# Mutations in a minibinder against discoidin domain-containing receptor 2

The target was the F5/8 type C domain of mouse discoidin domain-containing receptor 2.

Target sequence: CRYPLGMSGGHIPDEDITASSQWSESTAAKYGRLDSEEGDGAWCPEIPVQPDDLKEFLQIDLRTLHFITLVGTQGRHAGGHGIEFAPMYKINYSRDGSRWISWRNRHGKQVLDGNSNPYDVFLKDLEPPIVARFVRLIPVTDHSMNVCMRVELYGC

Starting binder: PTQEQREKLQMLKEMIAESKTSIRLATELLNEKIRRGKVDKENAALLRREISEMKVLIAKMKIFLQELKQAKAENQRRMAQ

Backbone model:
Amino acid sequence: CRYPLGMSGGHIPDEDITASSQWSESTAAKYGRLDSEEGDGAWCPEIPVQPDDLKEFLQIDLRTLHFITLVGTQGRHAGGHGIEFAPMYKINYSRDGSRWISWRNRHGKQVLDGNSNPYDVFLKDLEPPIVARFVRLIPVTDHSMNVCMRVELYGC
Amino acid sequence: PTQEQREKLQMLKEMIAESKTSIRLATELLNEKIRRGKVDKENAALLRREISEMKVLIAKMKIFLQELKQAKAENQRRMAQ
Repeated sequence: CRYPLGMSGGHIPDEDITASSQWSESTAAKYGRLDSEEGDGAWCPEIPVQPDDLKEFLQIDLRTLHFITLVGTQGRHAGGHGIEFAPMYKINYSRDGSRWISWRNRHGKQVLDGNSNPYDVFLKDLEPPIVARFVRLIPVTDHSMNVCMRVELYGC
Repeated sequence: PTQEQREKLQMLKEMIAESKTSIRLATELLNEKIRRGKVDKENAALLRREISEMKVLIAKMKIFLQELKQAKAENQRRMAQ
């Protein structure tokens, strides 16, 4: 199962998309929807992401447990004016909203390659897949940089 | 055994335990969708395939875990000589 779970299609309501911070009202968590150009074109945290202090995240509440097999990411295109993207990211997930588990591939690696530009969709298979209600995407960088993300989760 | 080796062994044990939990929950999701009576036959088959693939991954992780334990035991025997 690899169906979009509702970021781009709108099935996930704005109130179920939250974040650690936001640069502005127009880059709030609800604008972190794949393929959306609304607001200023993405979710952007308040400050640049630091490689040694990965505290920024976008959180999606799916309301019930879902089987999650794929993640899609974009940066901030903003009609051609945006330049921001997340070059890498990690995923934490939760079933109850209290206990968070770090996703790791079968070799134990947490970090997923992300985008290299603000506009392309980059899809990553999750092997192993996740069974969770809450998902946090945590942008990762190798230097201090401004990041923005648009996201879709896939599964059933 | 180094600190790095101990951390890798513990991480792999935790990943195996989490994967077993995920299989149980995925199986419960499948059964609930079937019980509600409107599960598309294709969606049920897709979910069963994903569960089967997770079981294969667990088997691979268990083999790797056993290889790490055997390598640790071999090093301990050599160091005792």

All structures and outcomes here were computed, so they are plausible predictions that no measurement has confirmed.

## Round 1: E18->D + E50->K + L57->Y

On the binder's first helix, E18 hydrogen-bonded to target Y93, formed a salt bridge with R95 and touched I101. On its second helix, E50 lay against target F67, and L57 against target P128. Predicted binding was probably weaker, so the starting design remained the incumbent. D18 kept both polar links, K50 paired with target E127, and Y57 added target R106. Binder E53 also came near target E127, and their repulsion may have offset these gains.

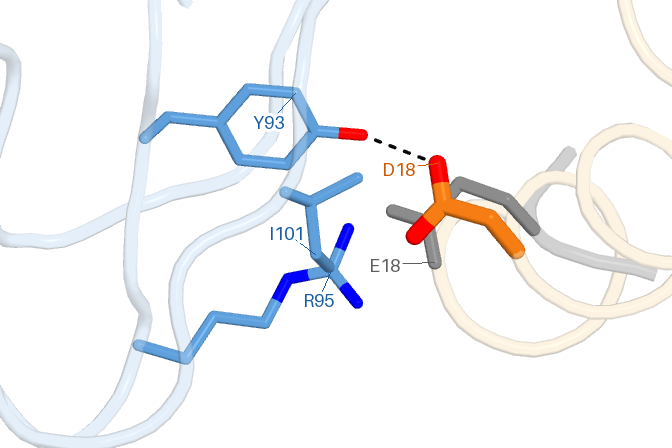
E18->D beside target Y93, R95 and I101, with the old side chain gray, the new one orange and target residues blue. In every panel, a dashed line is a polar contact in that particular model; a bond that most other predictions lack is treated as absent in the text.

## Round 2: E50->F

Binder E50 rested on target F67. Phenylalanine was predicted to be tolerated, without benefit, and was not kept. The ring found no lasting partner, suggesting that extra hydrophobic bulk went unused here.

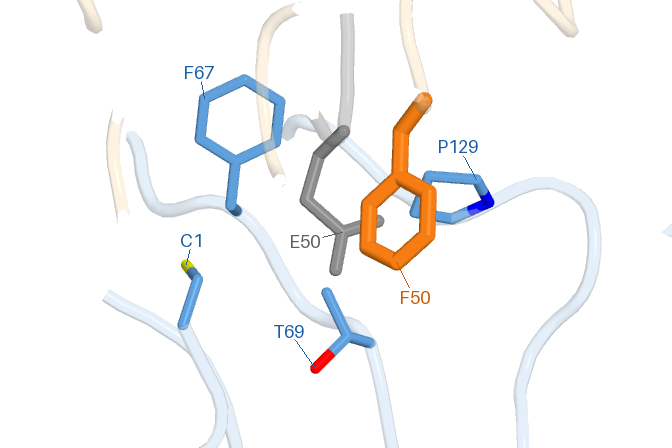
E50->F with target C1, F67, T69 and P129.

## Round 3: K41->P

K41, in the binder's loop, had no stable target contact. Predicted binding was essentially unchanged, and the incumbent stayed. Proline also sat off the interface, which probably explained the indifference.

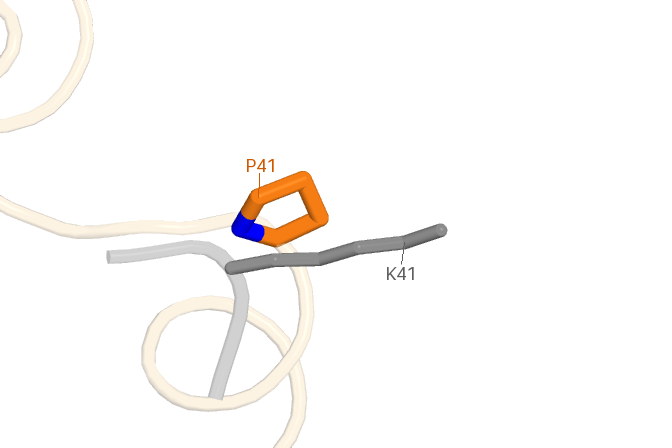
K41->P, with no target residue near enough to draw.

## Round 4: E50->K

This mutation reversed the binder's charge beside target F67. The variant was predicted to bind about equally well and was set aside. K50 kept that contact and bridged to target E127 but approached target R2, so attraction and repulsion may have cancelled.

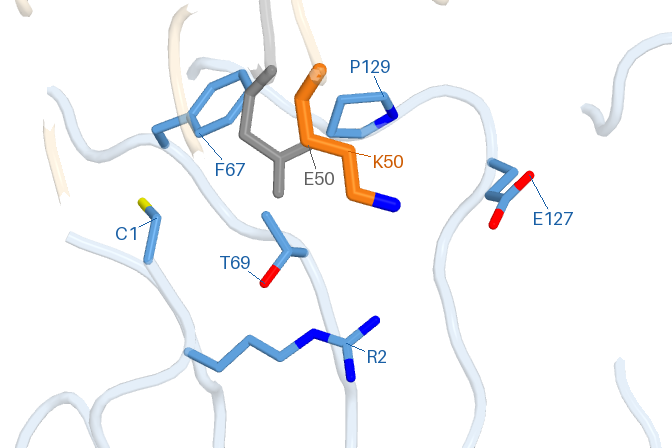
E50->K with target R2, F67 and E127.

## Round 5: L29->W + N43->W + L57->F

Binder L29 grazed target L65, H66 and F67, loop residue N43 hydrogen-bonded to target Y3, and L57 touched target P128. The set was predicted to be damaging and was dropped. The binder could not be placed reliably, so crowding by the larger rings was only a conjecture.

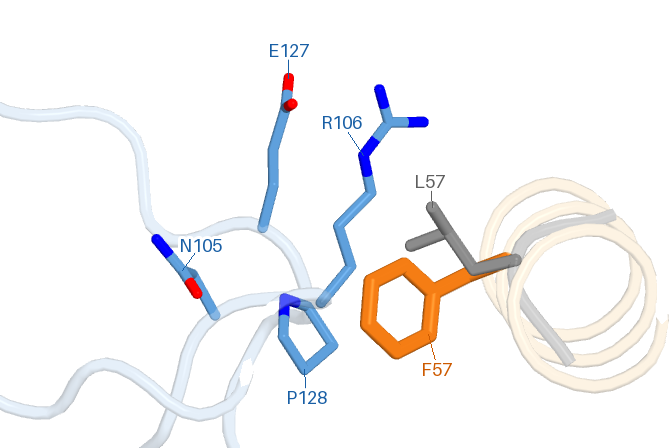
L57->F with target N105, R106, E127 and P128.

## Round 6: E18->M + L46->N + L47->I

E18 engaged target Y93, R95 and I101, while L46 touched target C1 and L47 touched target F67 and C156. Predicted binding was far weaker, and the incumbent stood. No dependable binding geometry emerged. Losing both the glutamate's polar links and leucine packing could have contributed.

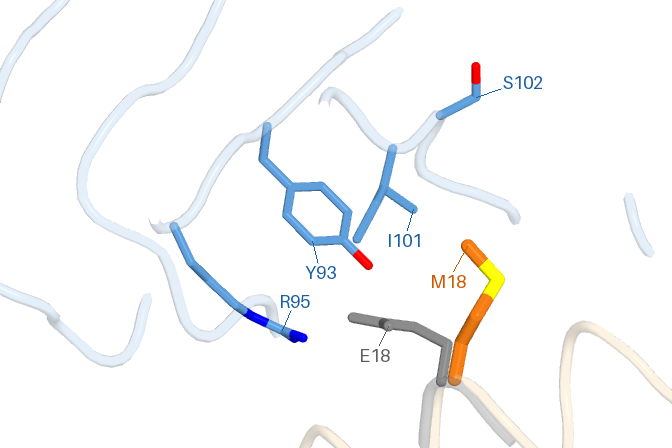
E18->M with target Y93, R95 and I101.

## Round 7: S22->A

S22, on the first helix, hydrogen-bonded to target R95. Alanine was predicted to be slightly advantageous and entered the incumbent. It only brushed target R95 and V131. The hydrogen bond was apparently dispensable, and alanine's preference for helices may have helped.

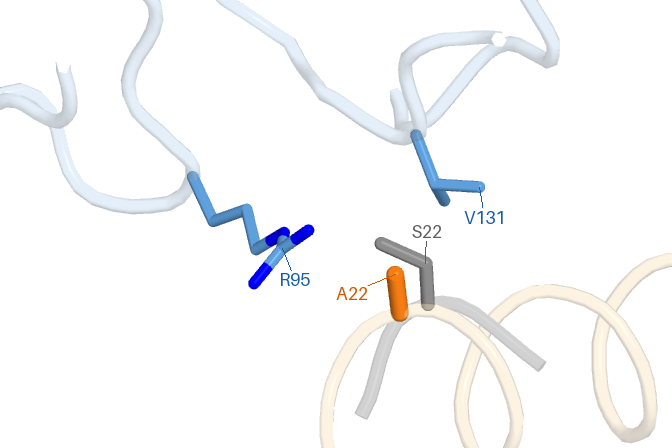
S22->A with target R95 and V131.

## Round 8: L57->E

In the new incumbent, L57 leaned on target R106. The mutation made little difference to predicted binding and was not retained. E57 formed a salt bridge with the same arginine, perhaps an even trade for the nonpolar contact.

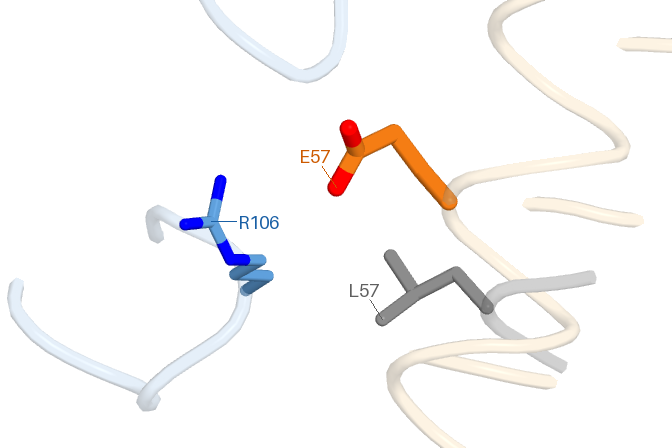
L57->E beside target R106.

## Round 9: E18->D + G37->L + L57->E

E18 contacted target Y93, R95 and I101, G37 ended the first helix without a steady partner, and L57 met target R106. The combination was predicted to bind far better and became the incumbent.

The binder shifted on the target. D18 retained only target I101, L37 stayed off the interface, and E57 lay against target F67 and T69. Binder R49 took over from N43 in hydrogen-bonding to target Y3, and binder E53 bonded to the backbone of target C1. This repositioning plausibly produced the gain, but no single mutation could be credited: L57->E had been neutral alone, and the others were not isolated.

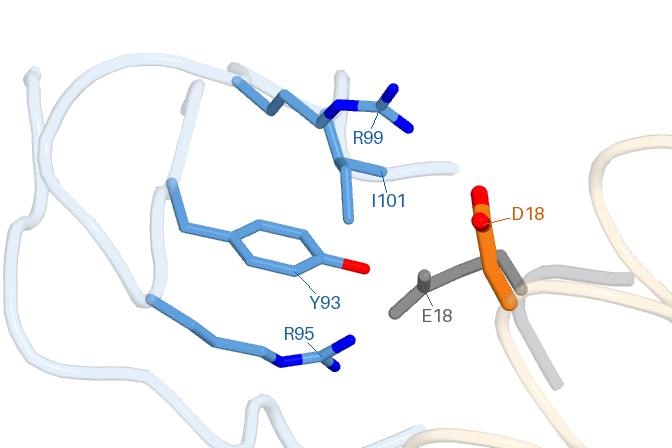
E18->D with target Y93, R95, R99 and I101.

## Round 10: M15->N + T21->E + L25->E

Along the first helix, M15 touched target R104 and G108, T21 skimmed target R95, and L25 rested on target L65 and R95. These polar replacements were predicted to be damaging together and were discarded. N15 hydrogen-bonded to the backbone of target N105, and E21 bridged to target R95 and R99. However, N15 lost target G108 and E25 lost target L65, suggesting that the polar links did not repay the lost packing.

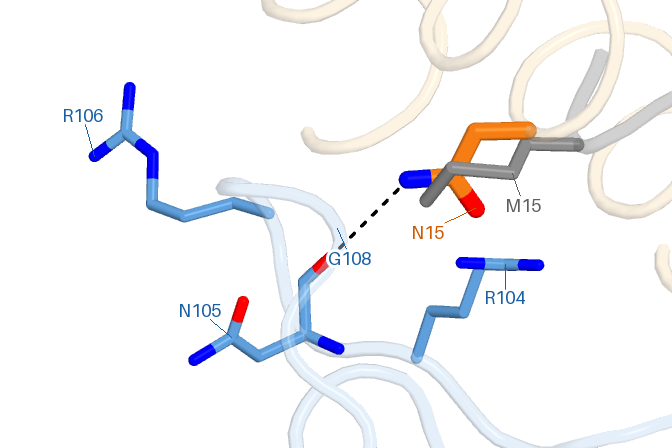
M15->N with target R104, N105 and G108.

## Round 11: M61->L

M61, on the second helix, contacted target F67 and P129. Predicted binding was stronger with leucine, which was carried forward. L61 kept only target P129, while binder L29 gained target F67 and binder E57 gained target C1. The shorter, less flexible side chain may have let both helices settle against this patch.

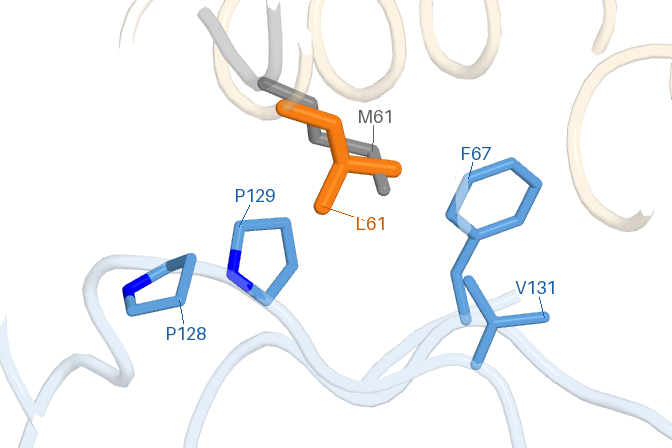
M61->L with target F67, P128, P129 and V131.

## Round 12: R49->W

Binder R49 now made only glancing contact with target Y3. Tryptophan was predicted to be tolerated but did not displace the incumbent. W49 hydrogen-bonded to that tyrosine while binder E53 lost its hold on it, so one interaction seemingly replaced another.

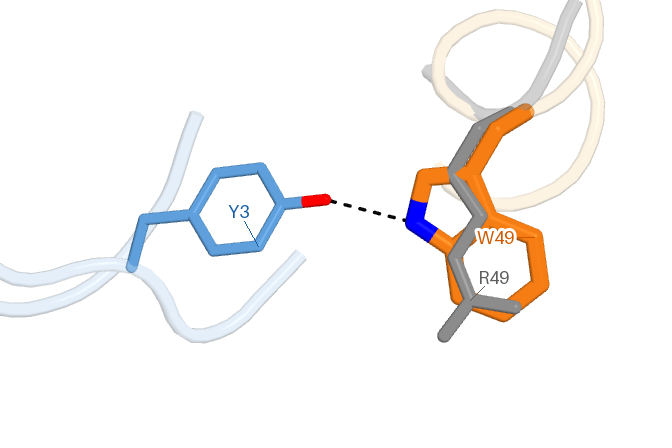
R49->W beside target Y3.

## Round 13: D18->E + K33->L + F64->L

D18 paired with target R99 and touched I101, K33 had no regular partner, and F64 covered target N105, R106 and P128. The variant was predicted to bind worse and was dropped. E18 exchanged target R99 for Y93 and R95, L33 remained unengaged, and L64 lost target N105. Reduced packing may have mattered, since binder L25 and L29 also lost target L65 and F67, respectively.

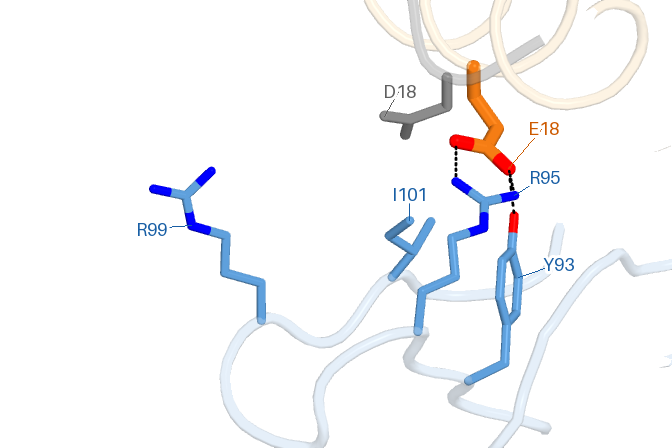
D18->E with target Y93, R95, R99 and I101.

## Round 14: F64->Y

This mutation added a hydroxyl to the ring lying against target N105, R106 and P128. Predicted binding weakened, and phenylalanine stayed. Y64 kept target R106 and P128 but lost N105. The hydroxyl gained no hydrogen bond to the target and may have been awkward to accommodate.

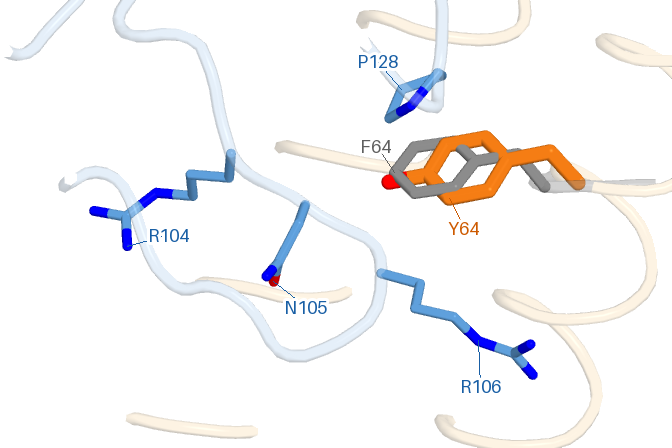
F64->Y with target N105, R106 and P128.

## Round 15: E57->L

Binder E57 sat against target C1, F67 and T69. Restoring leucine left predicted binding about level, and the incumbent was unchanged. L57 kept those partners and added target P129, implying that the charge was not essential in this arrangement.

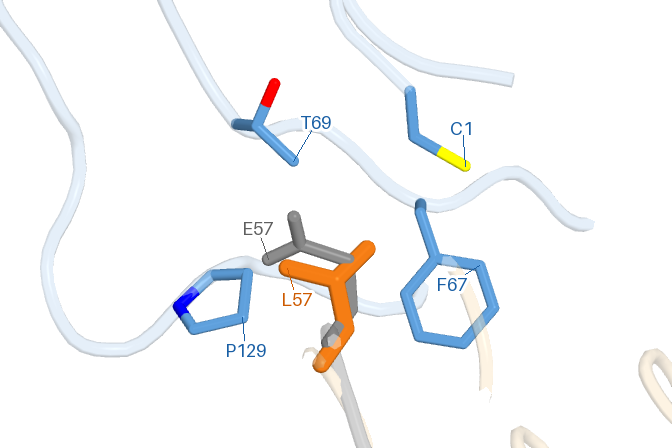
E57->L with target C1, F67, T69 and P129.

## Round 16: T21->E + F64->I + E67->Y

T21 scarcely reached target R95, F64 lay on target N105, R106 and P128, and E67 formed a salt bridge with target R106. The set was predicted to be tolerated and was not adopted. E21 remained marginal, I64 lost target N105, and Y67 rested on target R106 while hydrogen-bonding to H107. The tyrosine's contacts may have compensated for the smaller residue at binder position 64.

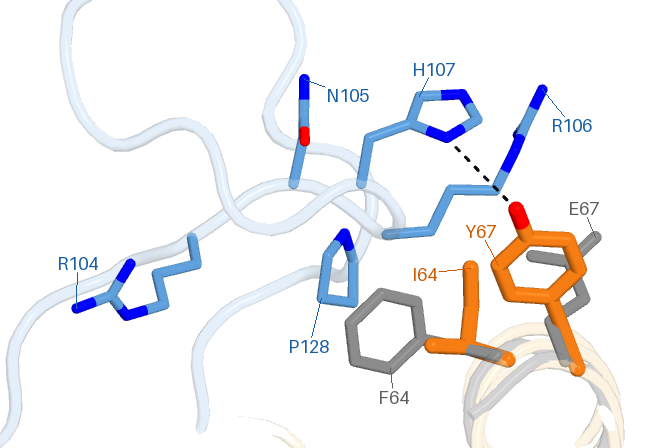
F64->I + E67->Y with target N105, R106, H107 and P128.

## Round 17: L25->M + E57->I + L61->Q

L25 touched target L65 and R95, E57 met target C1, F67 and T69, and L61 rested on target P129. The variant was predicted to bind far worse and was rejected. M25 and Q61 kept their partners, I57 lost target T69, and other binder residues lost packing against target Y3, F67 and C156. A polar glutamine on a nonpolar patch was one plausible cause, and isoleucine's poorer fit to helices another.

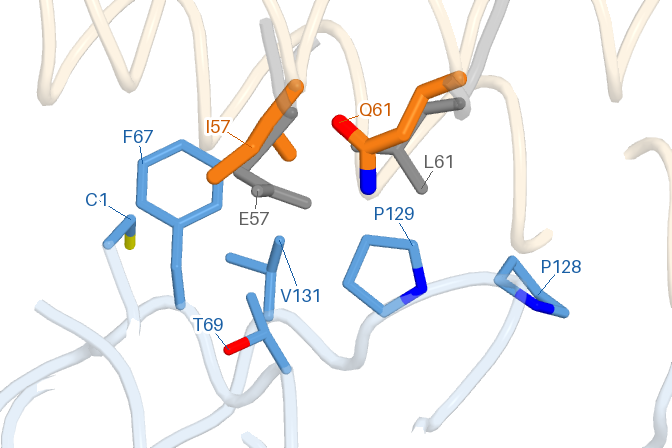
E57->I + L61->Q with target C1, F67, T69 and P129.

## Final design: E18->D + S22->A + G37->L + L57->E + M61->L

The incumbent from round 11 was the best design overall. Its interface was confidently modelled, and it was predicted to bind far better than the start.

Final binder: PTQEQREKLQMLKEMIADSKTAIRLATELLNEKIRRLKVDKENAALLRREISEMKVEIAKLKIFLQELKQAKAENQRRMAQ

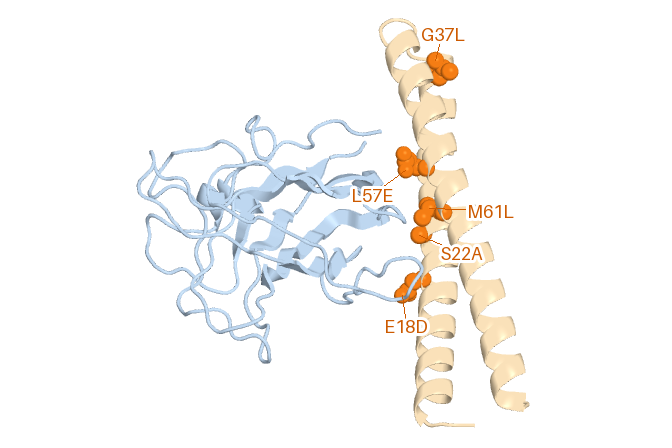
The final complex, with the target pale blue, the binder pale orange and side chains that differ from the start as orange spheres.

The predictions favored a largely hydrophobic face across both helices. Binder A26, L29, M54, E57 and I58 surrounded target F67, with L25 on target L65 and a small alanine at position 22 beside target V131. Position 61 favored leucine over methionine against target P129, whereas position 57 accepted glutamate or leucine. Binder M11, M15 and F64 covered the target loop around R104 to R106, with phenylalanine preferred to tyrosine at position 64.

Acidic binder residues supplied the polar links: D18 to target R99, E53 to target C1 and Y3, and E67 to target R106, although the last appeared replaceable. Extra salt bridges did not reliably help. The predictions disfavored combinations that put polar residues at packing positions 15, 25 or 61, or that introduced several bulky aromatics together, though those rounds did not separate the individual effects.